Target, the DUF2508 domain-containing protein from Anaerobranca: MKEILELSKQLQEAIKRRDQYELQANLVDKELFDAIYSKYLAEVEYINYIIKQAKALYDREDFHILRKKKNGRKIK

Starting antibody Fv, numbered sequentially along each chain: VH: EVQLVESGGGLVQPGGSLRLSCAASGLILSDYAMRWVRQAPGKGLEWVSLIFTRGTKRYADSVKGRFIISRHNSKNILYLQMNSLRAEDTAVYFCAREQSYAALDVWGQGTAVTVSA VL: DIQLTQSPSFLSASVGDRVTITCRASQGIGNLLAWYQQKPGRAPKLLIYAASRLHSGVPSRFSGSGSGTVFTLTISSLQPEDFATYYCQQGKSADLTFGQGTKLEIK

In silico complex, binder last:
Amino acid sequence: MKEILELSKQLQEAIKRRDQYELQANLVDKELFDAIYSKYLAEVEYINYIIKQAKALYDREDFHILRKKKNGRKIK
Amino acid sequence: EVQLVESGGGLVQPGGSLRLSCAASGLILSDYAMRWVRQAPGKGLEWVSLIFTRGTKRYADSVKGRFIISRHNSKNILYLQMNSLRAEDTAVYFCAREQSYAALDVWGQGTAVTVSA
Amino acid sequence: DIQLTQSPSFLSASVGDRVTITCRASQGIGNLLAWYQQKPGRAPKLLIYAASRLHSGVPSRFSGSGSGTVFTLTISSLQPEDFATYYCQQGKSADLTFGQGTKLEIK
């Protein structure tokens, strides 16, 4: 239970950071854009890692909840 | 099963317009950066456009100002509005999902666009 | 503006052969290199990402190696279904580019 809440918090914060990098990339020249894109990709990789950890933890019955959410978050 | 299906291709005259659609099933488009990639007959792959998860857009120089990428979140459809079409825009157009390491892990079957008088 | 040059552009080989295709980048791209297989009339299919990681469902006879500017795709024992064109793709820049392709024909 506490582990689900921690993974969910980590996931939402990683998504927030990814989306912030997207907004920053919108306002910059090409060299800086590609540097920010690198940071955006790092958050995508971290999001995938968190989802993988959630799958390993809830492989039984609860994985469905985490995977089904439209933006990769869980459904209530 | 994750699937992308393009439609809307066809024959169009130079200067004309077309709108391509990419319907997604088994994935939520707004969770991923999405791309259009094209392939002219007998040629290689060329990136065309990108839309990020929150709607920020980017275009190849060859299509800037003429093409508009967009997404309808509730219908789960990606679009490419193509205006002022030229002969060199003739290609099969694919939509694709971007994942880790900028790899394109899911592709549609493509829709053909022919720009000819 | 990162160019990718594949070699060879065309390759003919027999079933069972070991085949290697090279992709050279015009600047360092770290491990942000993917390989795709495309059969005539079909969409590309992801084989390798992050230079060396095998995509889910791809046969283990495919492998990737390299970093920086020189990358290779290897098919350890060529099968009849491997007749295709192969493309590399860089993701160091959001303005993705692809190699010109390597057409592999099976003798």

All structures and changes in binding described here were computed, and none was checked by experiment.

## Step 1: heavy 100 and 101

Heavy S100A and Y101H, both in CDR-H3, came out ahead of the starting design in the prediction and became the incumbent. Heavy 100 traded a hydrogen bond to target N48 for packing against target E45, while the histidine kept the tyrosine's hydrogen bond to E45. Light R53 gained a salt bridge to that glutamate, perhaps given room by the smaller ring, although heavy A102 lost its packing on target L41.

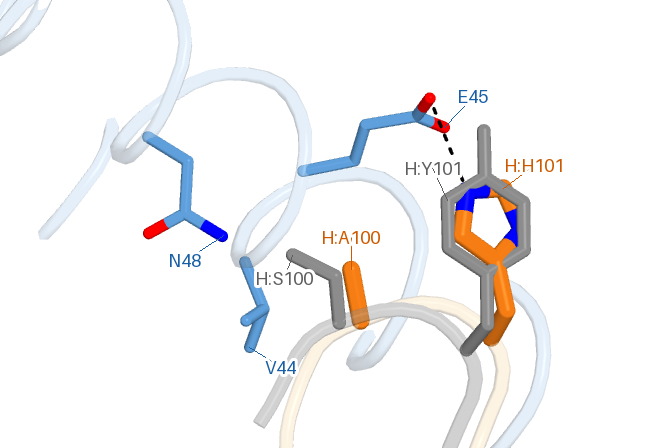
Heavy S100A and Y101H, with old side chains in gray, new ones in orange and target V44, E45 and N48 in blue. Throughout, dashed lines are the polar contacts of just the one model drawn; the discussion ignores those that don't recur across predictions.

## Step 2: heavy 53

Heavy T53P, in CDR-H2, came out ahead in the prediction and was carried forward. Threonine had hydrogen-bonded to target R18 and E22. Proline gave up those bonds but packed against target Y40 as well as R18, and heavy D31 gained a backbone hydrogen bond to R18. The compact ring may have both fitted this surface and stiffened the loop.

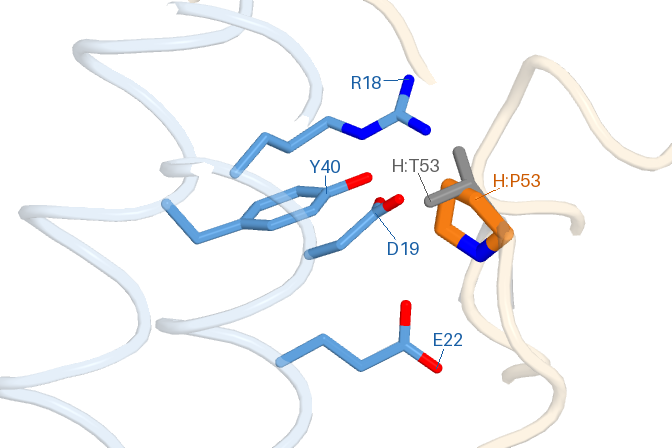
Heavy T53P with target R18, D19, E22 and Y40.

## Step 3: heavy 31 and 53

Heavy D31Y in CDR-H1, together with heavy P53L, came out far behind the incumbent in the prediction. The tyrosine only grazed target R18 and R73, and the backbone bond to R18 was gone. Leucine kept proline's packing partners, so the cost may have been lost rigidity or the removal of an acid near target arginines.

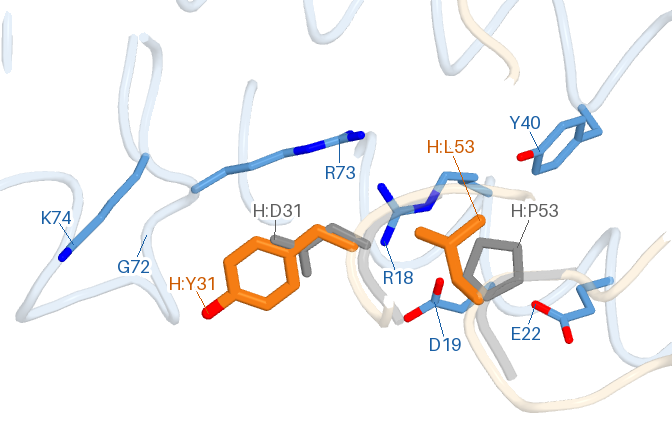
Heavy D31Y and P53L with target R18, E22, Y40 and R73.

## Step 4: heavy 53 and 99

With heavy P53F and Q99L, the design fell far behind in the prediction. Phenylalanine extended the packing to target V44, but leucine lost glutamine's hydrogen bond to target N48 and found no stable partner. Heavy D31 also lost its bond to target R18, and heavy E98 its packing on target Y37, suggesting that the larger ring disturbed its surroundings.

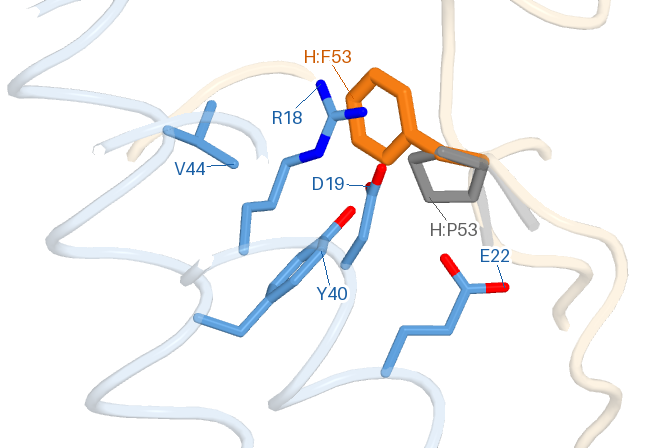
Heavy P53F with target R18, Y40 and V44.

## Step 5: heavy 98 and light 91

Heavy E98A and light G91L came out far behind in the prediction. No reliable bound arrangement emerged. The glutamate had hydrogen-bonded to and packed against target Y37, while the CDR-L3 glycine had lain at the edge of target Y37 and L41. Removing the polar partner or crowding that space could each have been responsible.

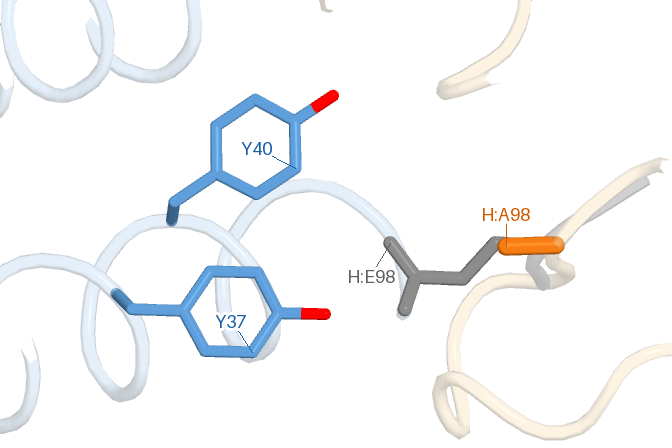
Heavy E98A with target Y37 and Y40.

## Step 6: heavy 52 and 58

The CDR-H2 pair heavy F52G and R58M landed far behind in the prediction. Phenylalanine had nestled against target E22, F33, Y37 and Y40, whereas glycine merely brushed E22. Methionine preserved arginine's packing on target F33, making the missing aromatic ring the likelier cause.

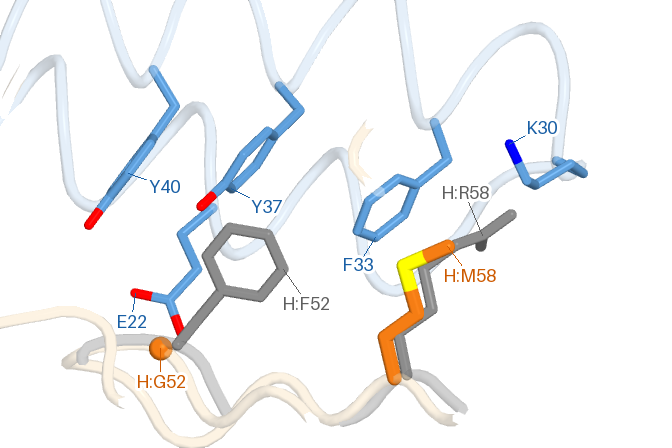
Heavy F52G and R58M with target E22, F33, Y37 and Y40.

## Step 7: heavy 52 and light 93

Combining heavy F52Y with light S93Y left the design far behind in the prediction. Heavy Y52 kept most of the packing but lost target F33. Light Y93 rested against target D34 without serine's hydrogen bond, and light A94 lost its backbone bond to D34 too. Either site may have been too tight for tyrosine.

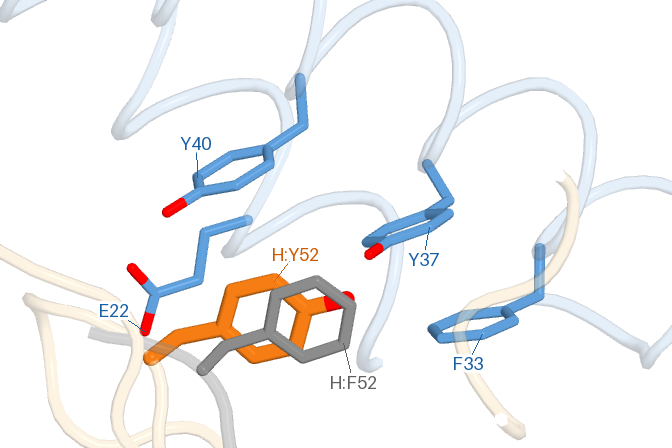
Heavy F52Y with target E22, F33, Y37 and Y40.

## Step 8: heavy 52 and 58

Heavy F52V and R58K came out far behind the incumbent in the prediction. Lysine still packed on target F33, but valine did not reach it, and heavy R35 lost its hydrogen bond to target Y37. A small hydrophobic side chain apparently could not stand in for the phenyl ring.

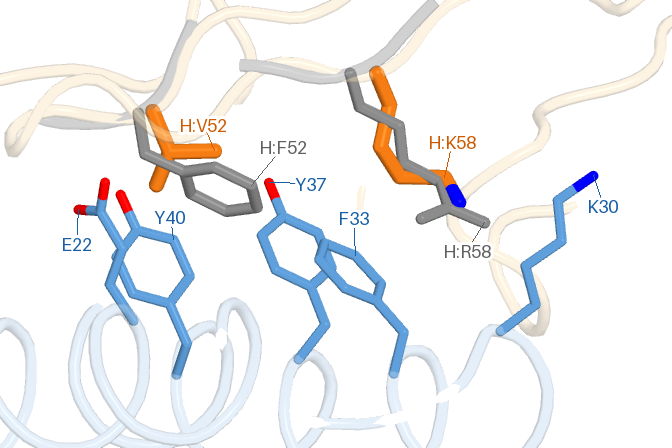
Heavy F52V and R58K with target E22, F33, Y37 and Y40.

## Step 9: heavy 54 and 99

Heavy R54Q and Q99E came out level in the prediction, so the incumbent stayed. At heavy 54, a hydrogen bond replaced the salt bridge to target D19, while the packing and the backbone bond to target E22 survived. Heavy E99 lost the bond to target N48. Neither lost interaction appeared essential.

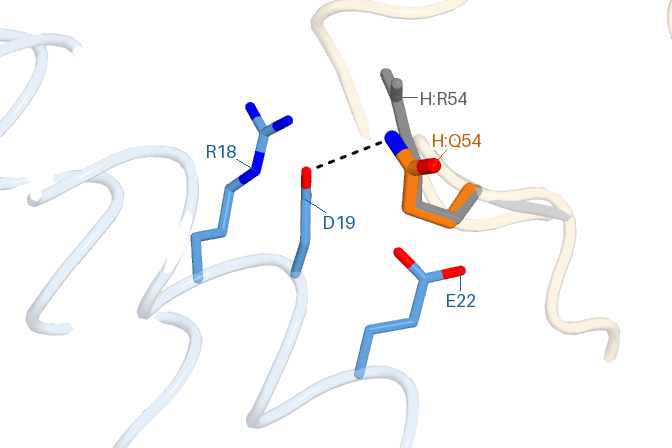
Heavy R54Q with target R18, D19 and E22.

## Step 10: heavy 99 and 102

The prediction placed heavy Q99D with A102G about even with the incumbent, which was retained. Aspartate gave up the bond to target N48, and glycine reduced alanine's packing on target L41 to a light touch. Both of these CDR-H3 contacts seemed dispensable.

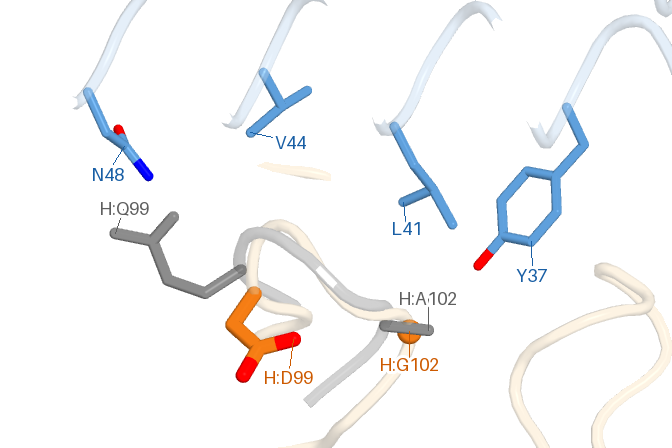
Heavy Q99D and A102G with target Y37, L41, V44 and N48.

## Step 11: heavy 56 and 99

Heavy T56L and Q99N came out ahead in the prediction, giving a new incumbent. Leucine lost threonine's side-chain hydrogen bond to target E22 but kept the backbone one, and its packing spread from target E22 and N26 to A25 and F33. Asparagine lost the bond to target N48 and only skimmed L41, so the added hydrophobic burial at heavy 56 was the more plausible benefit.

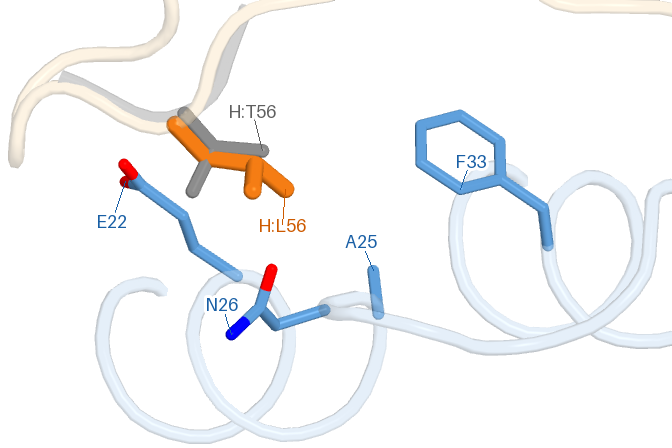
Heavy T56L with target E22, A25, N26 and F33.

## Step 12: heavy 98

On its own, heavy E98F came out far behind in the prediction. The ring packed on target Y37 but could not hydrogen-bond to it. Heavy R35, F52 and A102 all lost their contacts with that tyrosine, and a new backbone bond from light G91 did not compensate. The glutamate probably helped organize the whole pocket around Y37.

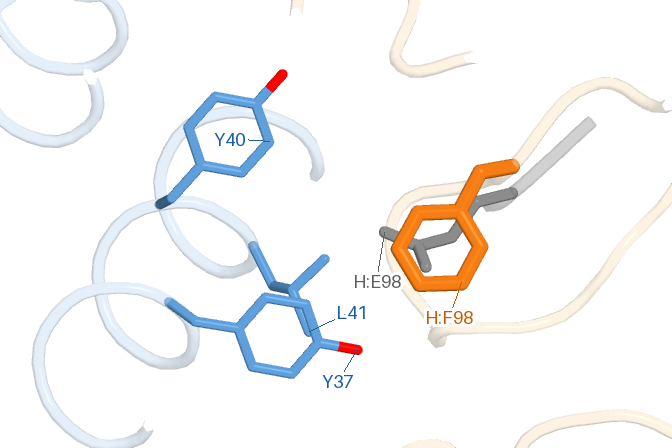
Heavy E98F with target Y37, Y40 and L41.

## Step 13: heavy 100

The reversion heavy A100S tied with the incumbent in the prediction and was not kept. Serine packed on target V44 and E45 as alanine had, though heavy H101 lost its hydrogen bond to E45. This hinted that the gain in step 1 owed more to the histidine, for reasons beyond that bond.

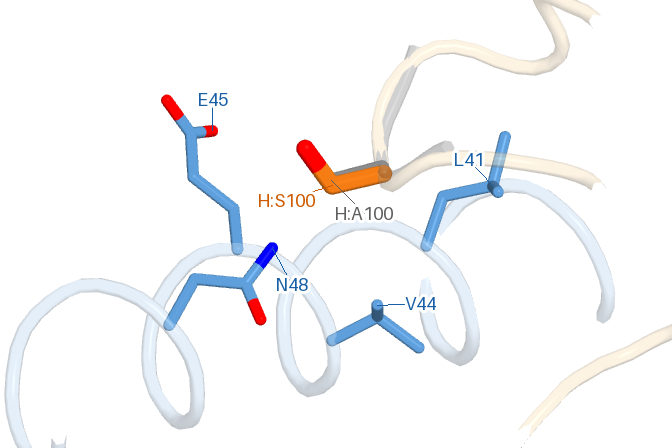
Heavy A100S with target L41, V44, E45 and N48.

## Step 14: heavy 54 and 56

Heavy R54Q with L56T came out behind in the prediction. Glutamine again hydrogen-bonded to target D19. Threonine recovered its side-chain bond to target E22 but gave up A25 and F33. Since R54Q had been tolerated in step 9, the result suggested that leucine's packing was worth more than threonine's bond.

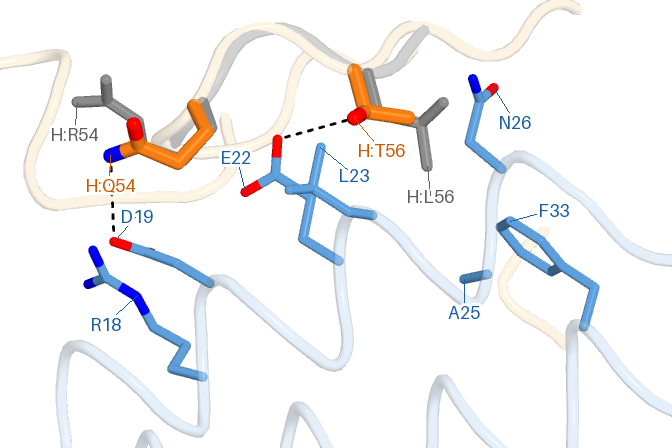
Heavy R54Q and L56T with target D19, E22, A25 and F33.

## Step 15: heavy 58 and light 95

Heavy R58F and light D95E put the design behind in the prediction. Phenylalanine kept the packing on target F33 and removed a positive charge near target K30. However, the longer acid at light 95 lost its salt bridge to K30, and heavy L56 slipped off F33. Those losses probably outweighed any relief of repulsion.

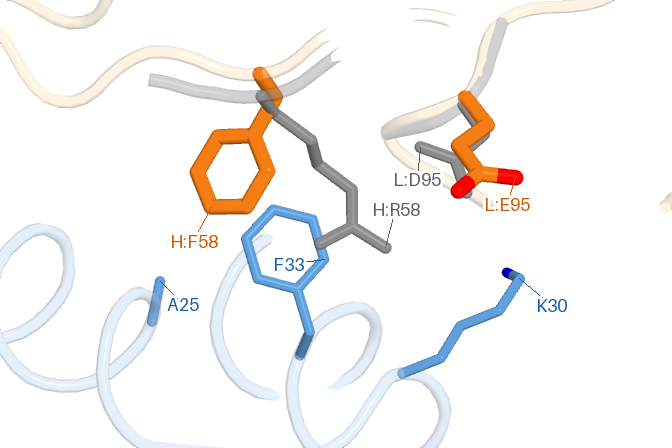
Heavy R58F and light D95E with target A25, K30 and F33.

## Step 16: heavy 28

Heavy I28G, in CDR-H1, came out neither ahead nor behind in the prediction, and the incumbent stood. Isoleucine had only brushed target R73, and glycine made no lasting contact, consistent with a peripheral position.

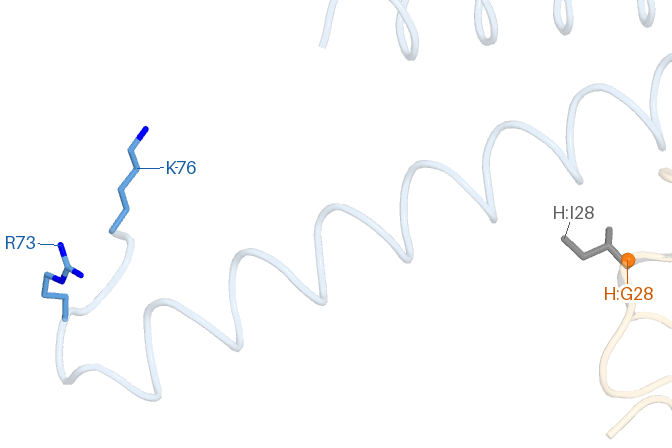
Heavy I28G with target R73 and K76.

## Step 17: heavy 100 and light 93

Together, heavy A100N and light S93K came out behind in the prediction. Asparagine kept the packing on target V44 and E45, but lysine lost serine's hydrogen bonds to target K30 and D34 and merely lay against D34. Heavy L56 lost target F33, and heavy H101 its bond to E45. That last loss had been harmless in step 13, so lysine, bringing a like charge toward K30, was the likelier cause.

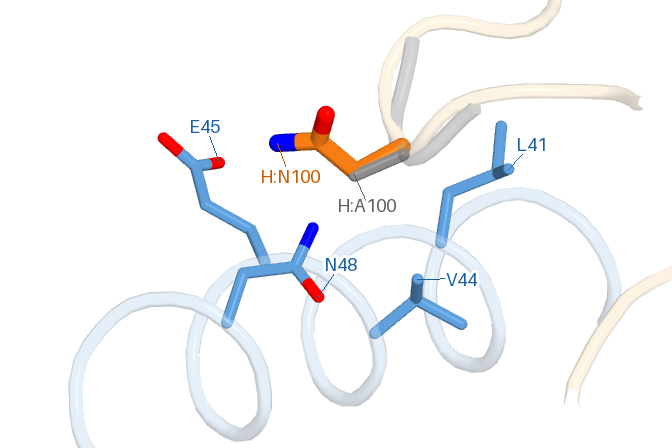
Heavy A100N with target L41, V44, E45 and N48.

## Step 18: heavy 52 and 100

Heavy F52R and A100G finished far behind in the prediction. No dependable complex was obtained, so new contacts could not be assigned. Alanine had packed on target V44 and E45, but the stronger suspect was a charged arginine replacing phenylalanine among target F33, Y37 and Y40.

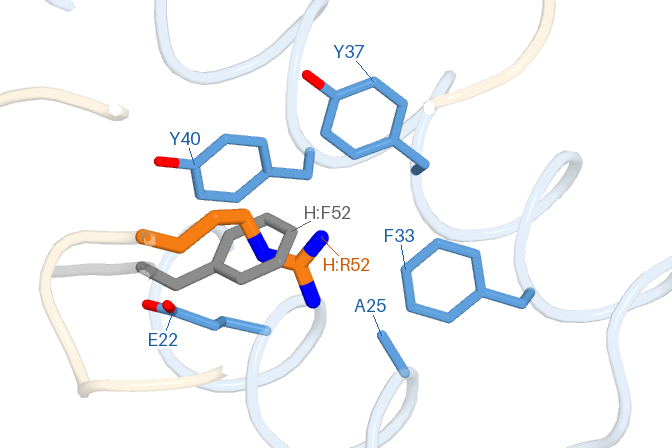
Heavy F52R with target E22, F33, Y37 and Y40.

## The resulting design

The best design was the incumbent from step 11, carrying heavy T53P, T56L, Q99N, S100A and Y101H. It came out far ahead of the start in the prediction, with a confidently modelled interface.

Final sequences: VH: EVQLVESGGGLVQPGGSLRLSCAASGLILSDYAMRWVRQAPGKGLEWVSLIFPRGLKRYADSVKGRFIISRHNSKNILYLQMNSLRAEDTAVYFCARENAHAALDVWGQGTAVTVSA VL: DIQLTQSPSFLSASVGDRVTITCRASQGIGNLLAWYQQKPGRAPKLLIYAASRLHSGVPSRFSGSGSGTVFTLTISSLQPEDFATYYCQQGKSADLTFGQGTKLEIK

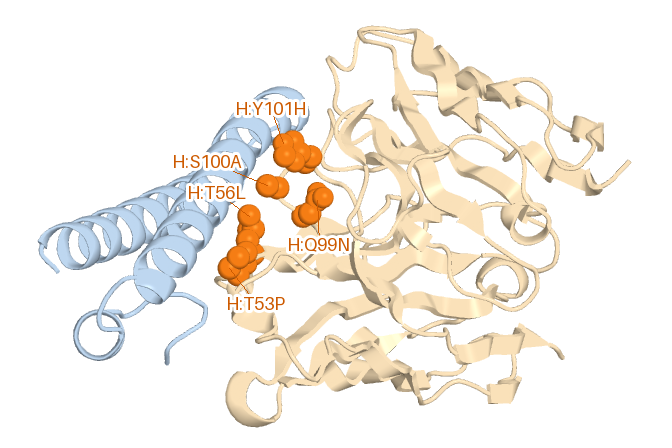
The final complex, with the target in pale blue, the binder in pale orange and side chains changed from the start as orange spheres.

## What the target wanted

The predictions favored covering the aromatic patch of target F33, Y37 and Y40 while giving Y37 polar partners. That meant phenylalanine at heavy 52 and glutamate at heavy 98, supported by heavy R35. Every design replacing F52 or E98 fell far behind, although only E98F was tested alone.

Around this core, they favored proline at heavy 53 against target R18 and Y40, leucine at heavy 56 reaching target A25 and F33, and CDR-H2 backbone bonds to target E22. At the charged edges, they favored heavy H101 and light R53 facing target E45, and short polar side chains, light S93 and D95, facing target K30 and D34. Heavy 28, 54, 99, 100 and 102 accepted some substitutions with little predicted change.

Changes to avoid, mostly inferred from paired edits, were bulk at heavy 31 and 53 or light 91 and 93, a longer acid at light 95, and a lysine near target K30.